The patch this nanobody covers runs from a set of strands across the adjoining loops to one face of a helix, and it mixes aromatic, aliphatic and basic side chains. It belongs to a DUF3892 domain-containing protein from Pedobacter.

Here is the target: MAFEVQIMCVNKTTKPDPHKRISSIGGEHKGKKWHISVETAIRGIEAGHWEFYTLVNDQKRYVEIAVSTQGNKYLATSDSADTLDLIGLENCTVHD

And here is the starting nanobody: EVQLVESGGGLVQAGGSLRLSCVASGITSRDFNMAWYRQPPGNERDWVATIIDILTGYADSVKGRFTVSRDNAKNTLYLQMNSLEPEDTATYYCWDLDRNIWGQGTLVTVSS

Computed backbone of the complex, before any changes:
């Protein structure tokens, strides 16, 4: 069974396409920071290993894999919010 | 080129323990996001355990009995298997989630 993992931060690219804007995701678990690429995150979600969410107004917004019109996979929280809940997160800091 | 080599498989009696290793050659990054899968004879590959950075997850069938861990200095992923049962018999594979590559597998046979 996959565990739920909170995304607390993202790193962003300079690419103009918002569906390619997020390069990596991260957070904190048991006082230690974690950080993985979006590609690795997508691979784990597709394999059923992990379920990601973010908090918006203290409510979980679960992450789904969406496909852009160009066929690129990306992370979204819903059809309407698309990438906005993730893009709004703070930048990830380097592991201590 | 990155390659994964599993080892540590063998024949063990039910109730026994075994530790599998997966050595990743050609990796110099601290990123070491890996999974264990197993393929019972005549069946599909089933997920066993995953380690993503510091996070671990397990299939319900192995929770409490199996532990995934890693040694970044040796680029090695481990699977500690305790309280083994005959249904744990399978070829065990490691999977590098970052690079989408698989090892060749190591056979575990649990006898009653």
């Amino acid at each position: 069974m996959a565990f739920e993992v909170q995304i607390m931060c993202v790193n962003k690219t300079t690419k103009p396409d918002p569906h390619k804007r997020i390069s990596s995701i991260g957070g904190e678990h048991k006082g230690k920071k974690w950080h993985i690429s979006v590609e690795t995150a997508i691979r784990g979600i597709e394999a059923g290993h992990w379920e990601f969410y973010t908090l918006v107004n203290d409510q979980k917004r679960y992450v789904e894999i969406a496909v852009s019109t160009q066929g690129n996979k990306y992370l979204a929280t819903s059809d309407s919010a698309d990438t906005l809940d993730l893009i709004g997160l703070e930048n990830c800091t380097v592991h201590d | 080129e990155v390659q994964l080599v599993e080892s540590g498989g063998g024949l063990v009696q039910a109730g026994g323990s075994l530790r599998l290793s997966c050595v990743a050659s050609g990796i110099t990054s601290r990123d070491f996001n890996m999974a264990w899968y197993r393929q019972p004879p005549g069946n599909e590959r089933d997920w066993v355990a995953t380690i993503i950075d510091i996070l671990t997850g397990y299939a319900d069938s192995v929770k409490g009995r199996f532990t995934v861990s890693r040694d970044n200095a040796k680029n090695t992923l481990y699977l500690q298997m305790n309280s083994l049962e005959p249904e744990d018999t399978a070829t065990y594979y490691c999977w590098d989630l970052d690079r989408n590559i698989w090892g060749q597998g190591t056979l575990v046979t649990v006898s009653s």

Nobody has measured binding here; every structure and outcome below is a computed prediction. Numbering runs sequentially along each chain and follows no antibody scheme. Each round mutates the incumbent, meaning the best design so far, and is compared with it. Mutations are always on the binder.

Round 1 is L97K, in CDR3, and the variant is predicted to lose a great deal of strength against the incumbent, still the starting design. Binder L97 hydrogen bonds through its backbone to R43 on the target helix. With lysine there, the model cannot settle on a placement for the nanobody. Lysine has the same backbone, so I suspect the site accommodates a charged side chain poorly, with the nearby arginine perhaps adding repulsion. The leucine stays.

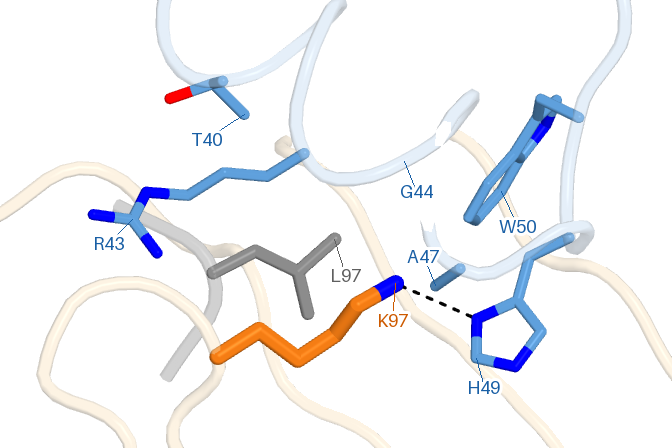
L97K near target R43, H49 and W50, with the old side chain in gray, the new one in orange and target residues in blue. These views use one predicted model apiece and draw its polar contacts as dashes; the description keeps to bonds found in a majority of the models.

Round 2 is T50I, in CDR2, which comes out as essentially no predicted change from the incumbent. The threonine hydrogen bonds to target H49 and rests against target H49 and W50. Isoleucine has no hydroxyl and keeps only the W50 contact, while binder W95 also loses touch with H49. Apparently these H49 contacts can be spared, but nothing is gained, so the threonine stays.

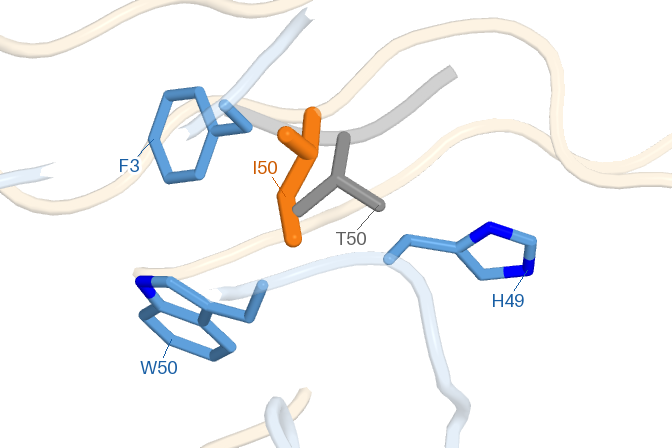
T50I beside target F3, H49 and W50.

Round 3, I54E in CDR2, is predicted to be favorable. The isoleucine only grazes target H29, K32, K33 and W34, whereas the glutamate settles against K32. An acid plausibly suits this lysine-bearing stretch better than a hydrocarbon does, although no salt bridge shows in this model. Binder N33 gives up its contact with target T40 along the way. The I54E variant becomes the incumbent.

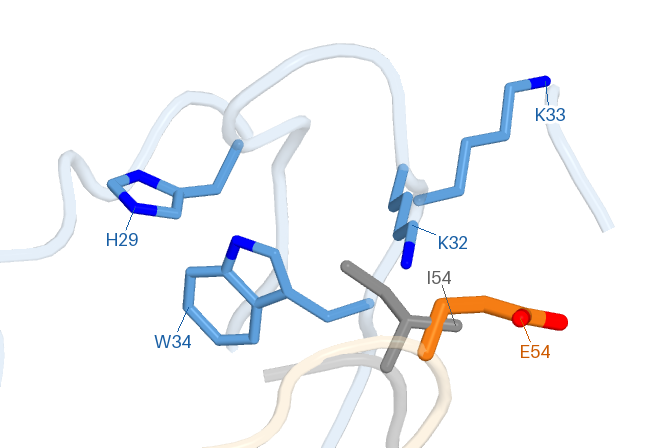
I54E with target H29, K32, K33 and W34.

If we introduce I52F in round 4, what we see is about the same predicted binding. In this incumbent, the CDR2 isoleucine leans on target W50. Phenylalanine also reaches target F3, W34 and I36, and binder N33 regains T40. An aromatic ring looks like a natural fit for that hydrophobic cluster, and the contacts don't explain why it brings no benefit. The mutation is not kept.

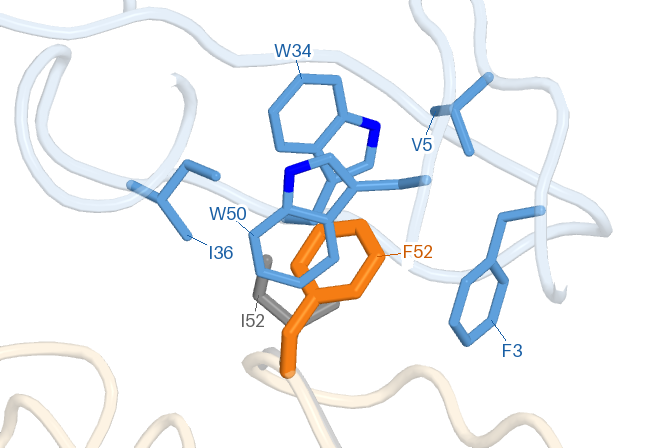
I52F among target F3, V5, W34, I36 and W50.

Round 5 combines N33H in CDR1 with T56V in CDR2, and the modelled interaction gains strength over the incumbent. The asparagine only skims target I36 and T40. Histidine is larger yet still polar, and it both hydrogen bonds to the backbone of target H35 and lies against I36. Binder position 56 just brushes target F3, as threonine or as valine. The contacts point toward the histidine, but this round cannot divide the credit. Both mutations go forward.

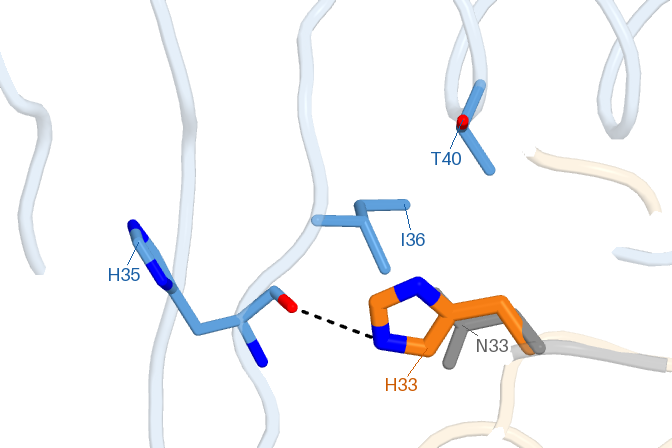
N33H next to target H35, I36 and T40.

Round 6 is A35P, at the end of CDR1, and it is a large predicted regression. Proline presses on target H49, which the alanine hardly reaches, and binder H33 and L97 pick up contacts with target T40 and R43, respectively. However, binder H33 loses its backbone bond to target H35, and framework Y37 loses both its hydrogen bond and its packing with target H49. Proline restricts the backbone and lacks an amide hydrogen, so it may distort the strand supporting those residues. The alanine stays.

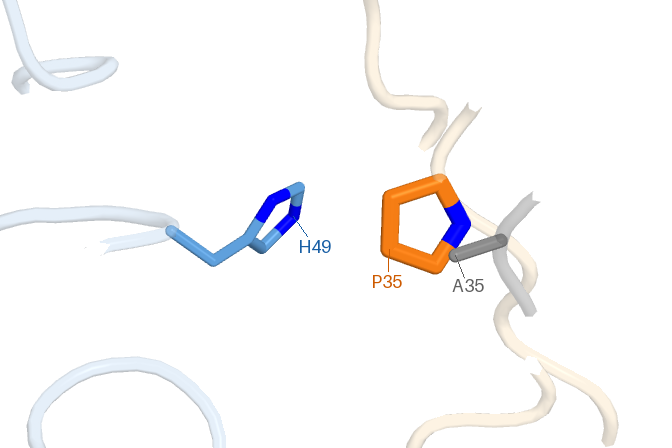
A35P beside target H49.

Round 7 pairs D53L with L55T, both in CDR2, and the prediction is strongly unfavorable. Binder D53 sits against target W34 and hydrogen bonds to the H35 backbone; leucine keeps only the W34 contact. Binder L55 nestles among target F3, H29, K32 and W34, where the smaller threonine finds no lasting hold.

The nanobody also shifts. Its H33 trades target H35 and I36 for W50, its I52 meets target H49, and its E54 leaves target K32. Either mutation could be responsible, and neither is kept.

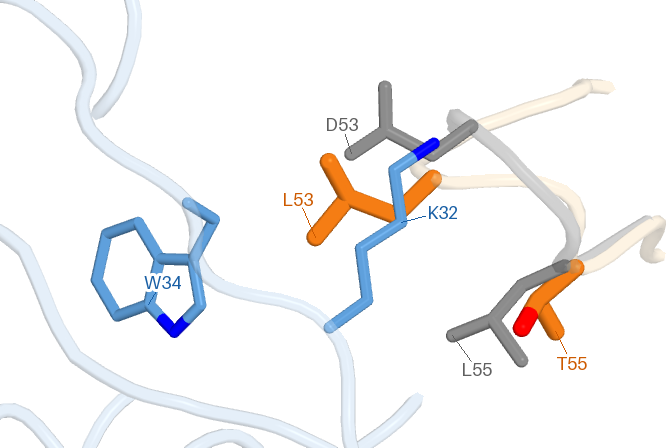
D53L and L55T near target K32 and W34, with the old binder laid onto the new pose.

With H33N in round 8, we get looser predicted binding. Restoring the asparagine removes the bond to the target H35 backbone and leaves only glancing contact with target I36 and T40. Since binder V56 is still present, this isolates the histidine and shows that it contributes in its own right, probably by reaching a strand that asparagine falls short of. H33 stays.

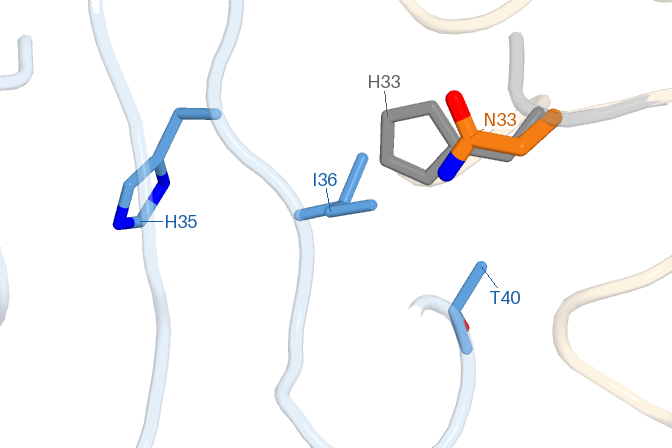
H33N with target H35, I36 and T40.

Round 9 brings D53P and G57D, both in CDR2, and the modelled interaction is far weaker than the incumbent's. Proline keeps neither of the aspartate's contacts with target W34 and H35. The new D57 lies against target F3, which the glycine scarcely touches. Binder H33 also loses its bond to target H35, and binder L55 comes away from target W34. Adding a proline and removing a glycine could each reshape the loop, so the blame stays shared. Both are dropped.

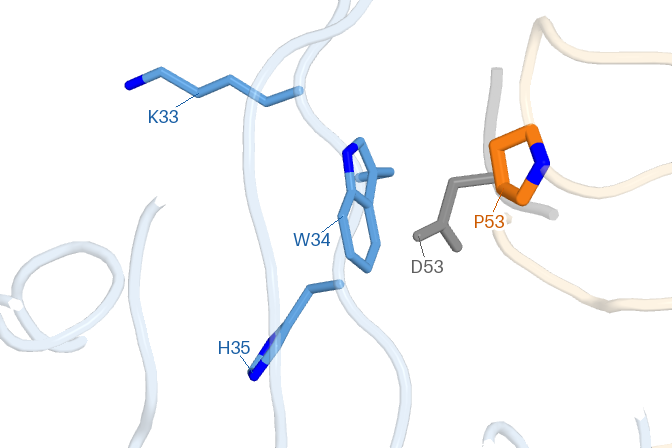
D53P alongside target K33, W34 and H35.

Round 10 is E54G in CDR2 plus L97E in CDR3, a steep predicted step down from the incumbent. Beforehand, binder E54 rests on target K32, and binder L97 contacts target H49 and W50 besides its backbone bond to R43. The variant has no trustworthy placement, so there are no new contacts to read. Together with L97K, this hints that position 97 prefers a hydrophobe to either charge, although losing E54 could also explain the result. The incumbent stands.

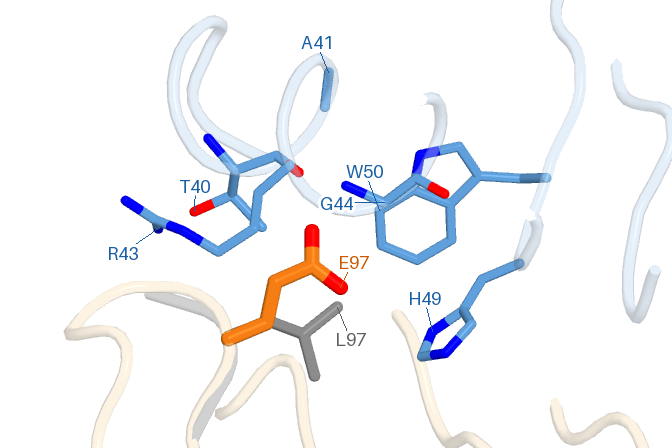
L97E near target R43, H49 and W50, with the variant laid onto the earlier design's pose.

Round 11 is D53E alone, and it is predicted to be unfavorable. The charge is unchanged, but glutamate only skirts target K33, W34 and H35, without the aspartate's W34 packing or its bond to the H35 backbone. The likely lesson is that this site depends on geometry, and one extra methylene puts the carboxylate in the wrong place. That also fits the leucine and proline variants, which lack the same bond. D53 stays.

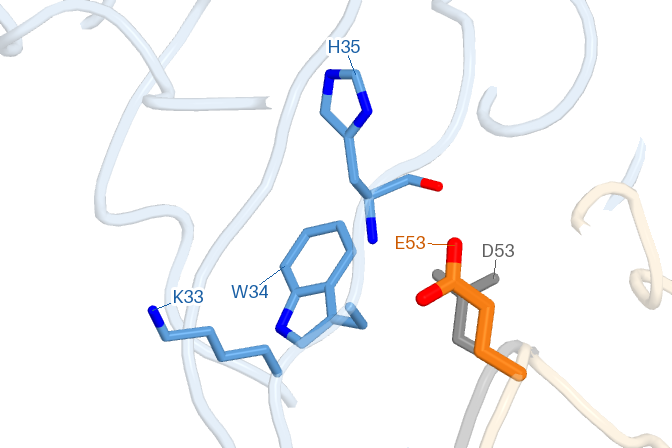
D53E beside target K33, W34 and H35.

If we introduce L55G in CDR2 and N100S in CDR3 for round 12, we see much looser predicted binding. Glycine removes the side chain lying among target F3, H29, K32 and W34, and serine shortens the one resting on target R43. No reliable binding arrangement emerges. As in round 7, shrinking L55 accompanies a large loss, but both times another mutation comes with it. Neither is retained.

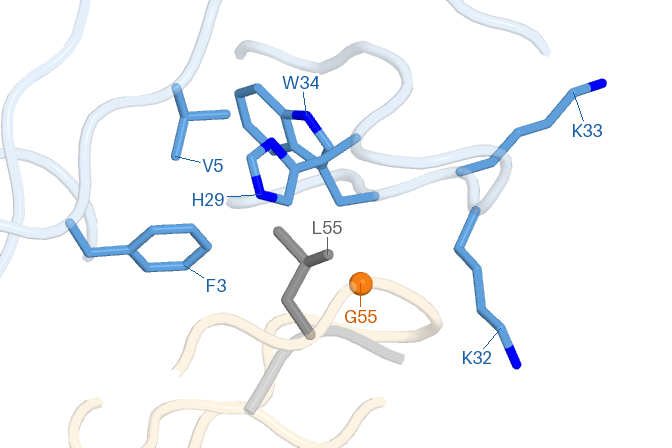
L55G among target F3, V5, H29, K32, K33 and W34.

Round 13 is the reversion E54I, and its predicted interaction falls far below the incumbent's. Isoleucine actually touches more of the target, adding K33 and W34 to K32, and binder L55 picks up target W50. But binder H33 loses its bond to target H35, and binder L97 leaves target W50. As in round 3, charge complementarity seems to matter more here than extra hydrophobic contact. The glutamate stays.

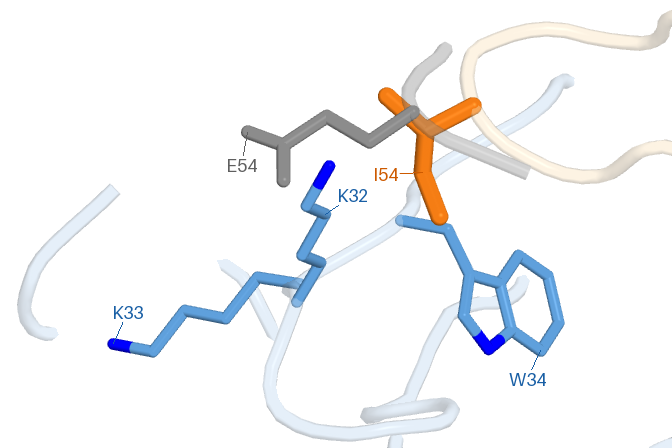
E54I against target K32, K33 and W34.

Round 14 tries I52F again, and it is a predicted improvement on the incumbent. The isoleucine now contacts target F3, I36 and W50; phenylalanine keeps those and adds V5, W34 and the target's own F52. Binder E54 forms a salt bridge with target K32, binder H33 reaches target T40, and binder T50 reaches target A2. In exchange, binder L55 leaves target W34, binder W95 leaves target H49, and binder D98 loses its backbone bond to target R43.

The only sequence differences from round 4 are N33H and T56V, so perhaps that background seats CDR2 where the ring can fill the cluster more fully. This variant becomes the incumbent.

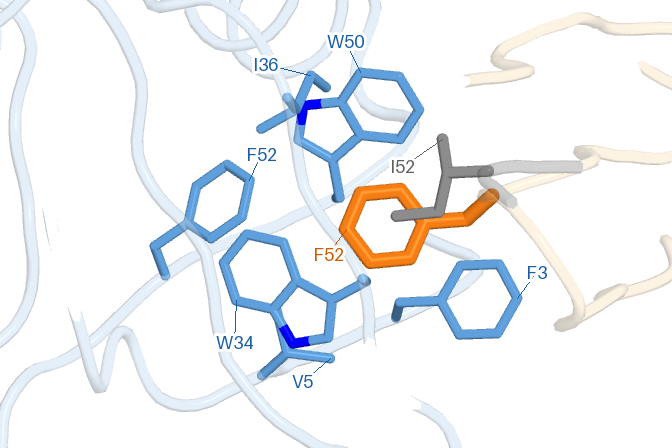
I52F surrounded by target F3, V5, W34, I36, W50 and F52.

Round 15, H33Y, is unfavorable in the prediction. Tyrosine keeps target I36 but loses T40 and the H35 backbone bond. Binder D53 comes off target W34, binder W47 and T50 leave target A2, and W47 touches target M1 instead. Binder R70 also ends up near the like-charged target K32. With asparagine and tyrosine both doing worse, histidine's particular reach and hydrogen bonding seem to be what fits, and it stays.

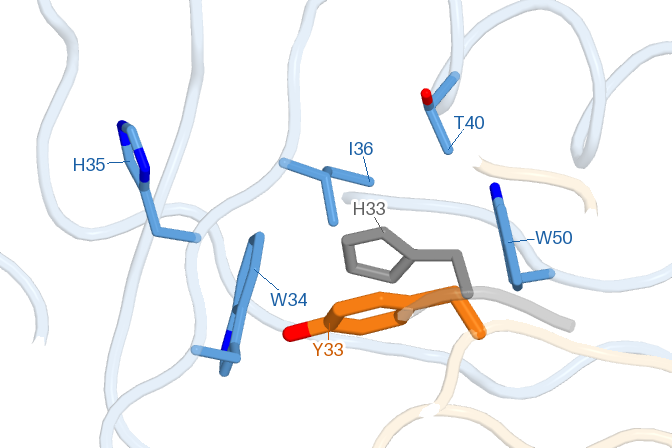
H33Y near target W34, H35, I36, T40 and W50.

Put in T50L for round 16, and predicted binding holds about steady. Leucine covers the same target residues as threonine, namely A2, F3, H49 and W50, but cannot make the H49 hydrogen bond, and binder L97 loses its H49 contact. As with T50I, the hydroxyl appears dispensable, perhaps because a nonpolar side chain compensates. The incumbent keeps its threonine.

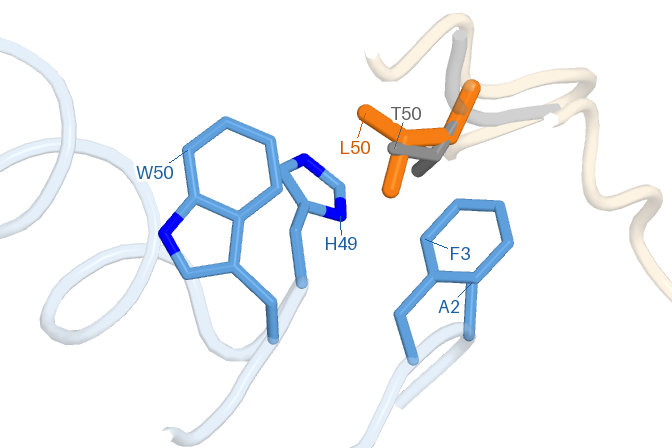
T50L with target A2, F3, H49 and W50.

Round 17 is V56W, and the variant keeps roughly the incumbent's predicted strength. Even tryptophan does no more than brush target F3, just like valine, which suggests this side chain lies largely outside the interface. The valine stays.

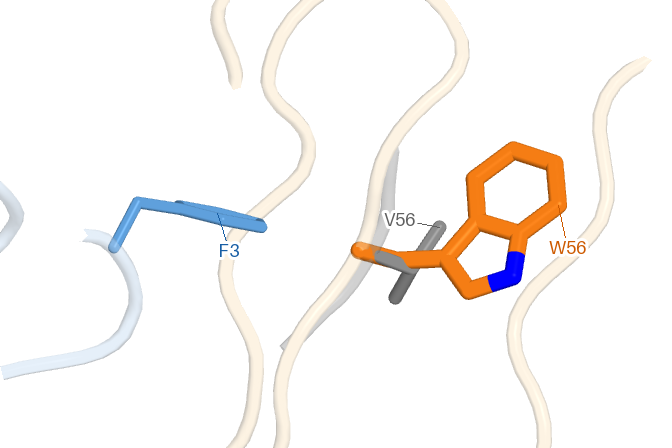
V56W near target F3.

The best design overall is therefore the one from round 14, carrying N33H, I52F, I54E and T56V. It is predicted to bind far better than the start, and its interface is modelled with confidence.

Here is its sequence: EVQLVESGGGLVQAGGSLRLSCVASGITSRDFHMAWYRQPPGNERDWVATIFDELVGYADSVKGRFTVSRDNAKNTLYLQMNSLEPEDTATYYCWDLDRNIWGQGTLVTVSS

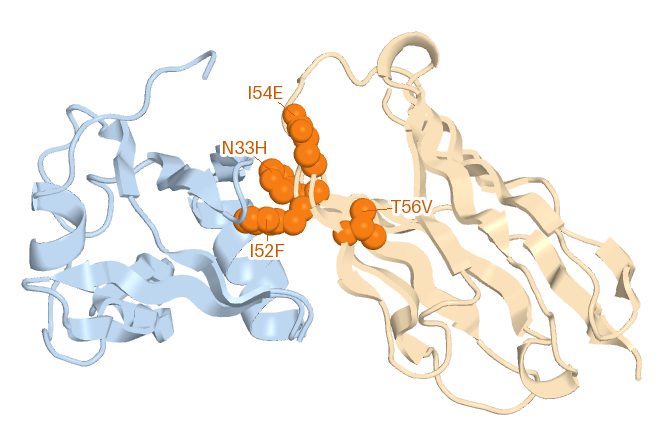
The whole final complex, with the target in pale blue, the binder in pale orange and the side chains that differ from the start as orange spheres.

So what does this target want? The predictions favor an aromatic ring at binder position 52, filling the target's hydrophobic cluster around F3, W34, I36 and W50, though it pays off only in the background with H33 and V56. They favor histidine at binder 33 and the short aspartate at 53, both bonding to the target H35 backbone, and glutamate at 54 facing target K32. Leucines at binder 55 and 97 look worth keeping, with less direct evidence for 55.

Binder D31 on target H35, framework Y37 and W47 on target H49, and W95, D98 and N100 along the target helix complete the interface, but none is tested alone. Binder positions 50 and 56 tolerate the substitutions tried. The predictions argue against proline at binder 35, lysine and possibly any charge at 97, a return to isoleucine at 54, and replacements at 33 or 53 that give up the hydrogen bonds to the target's backbone.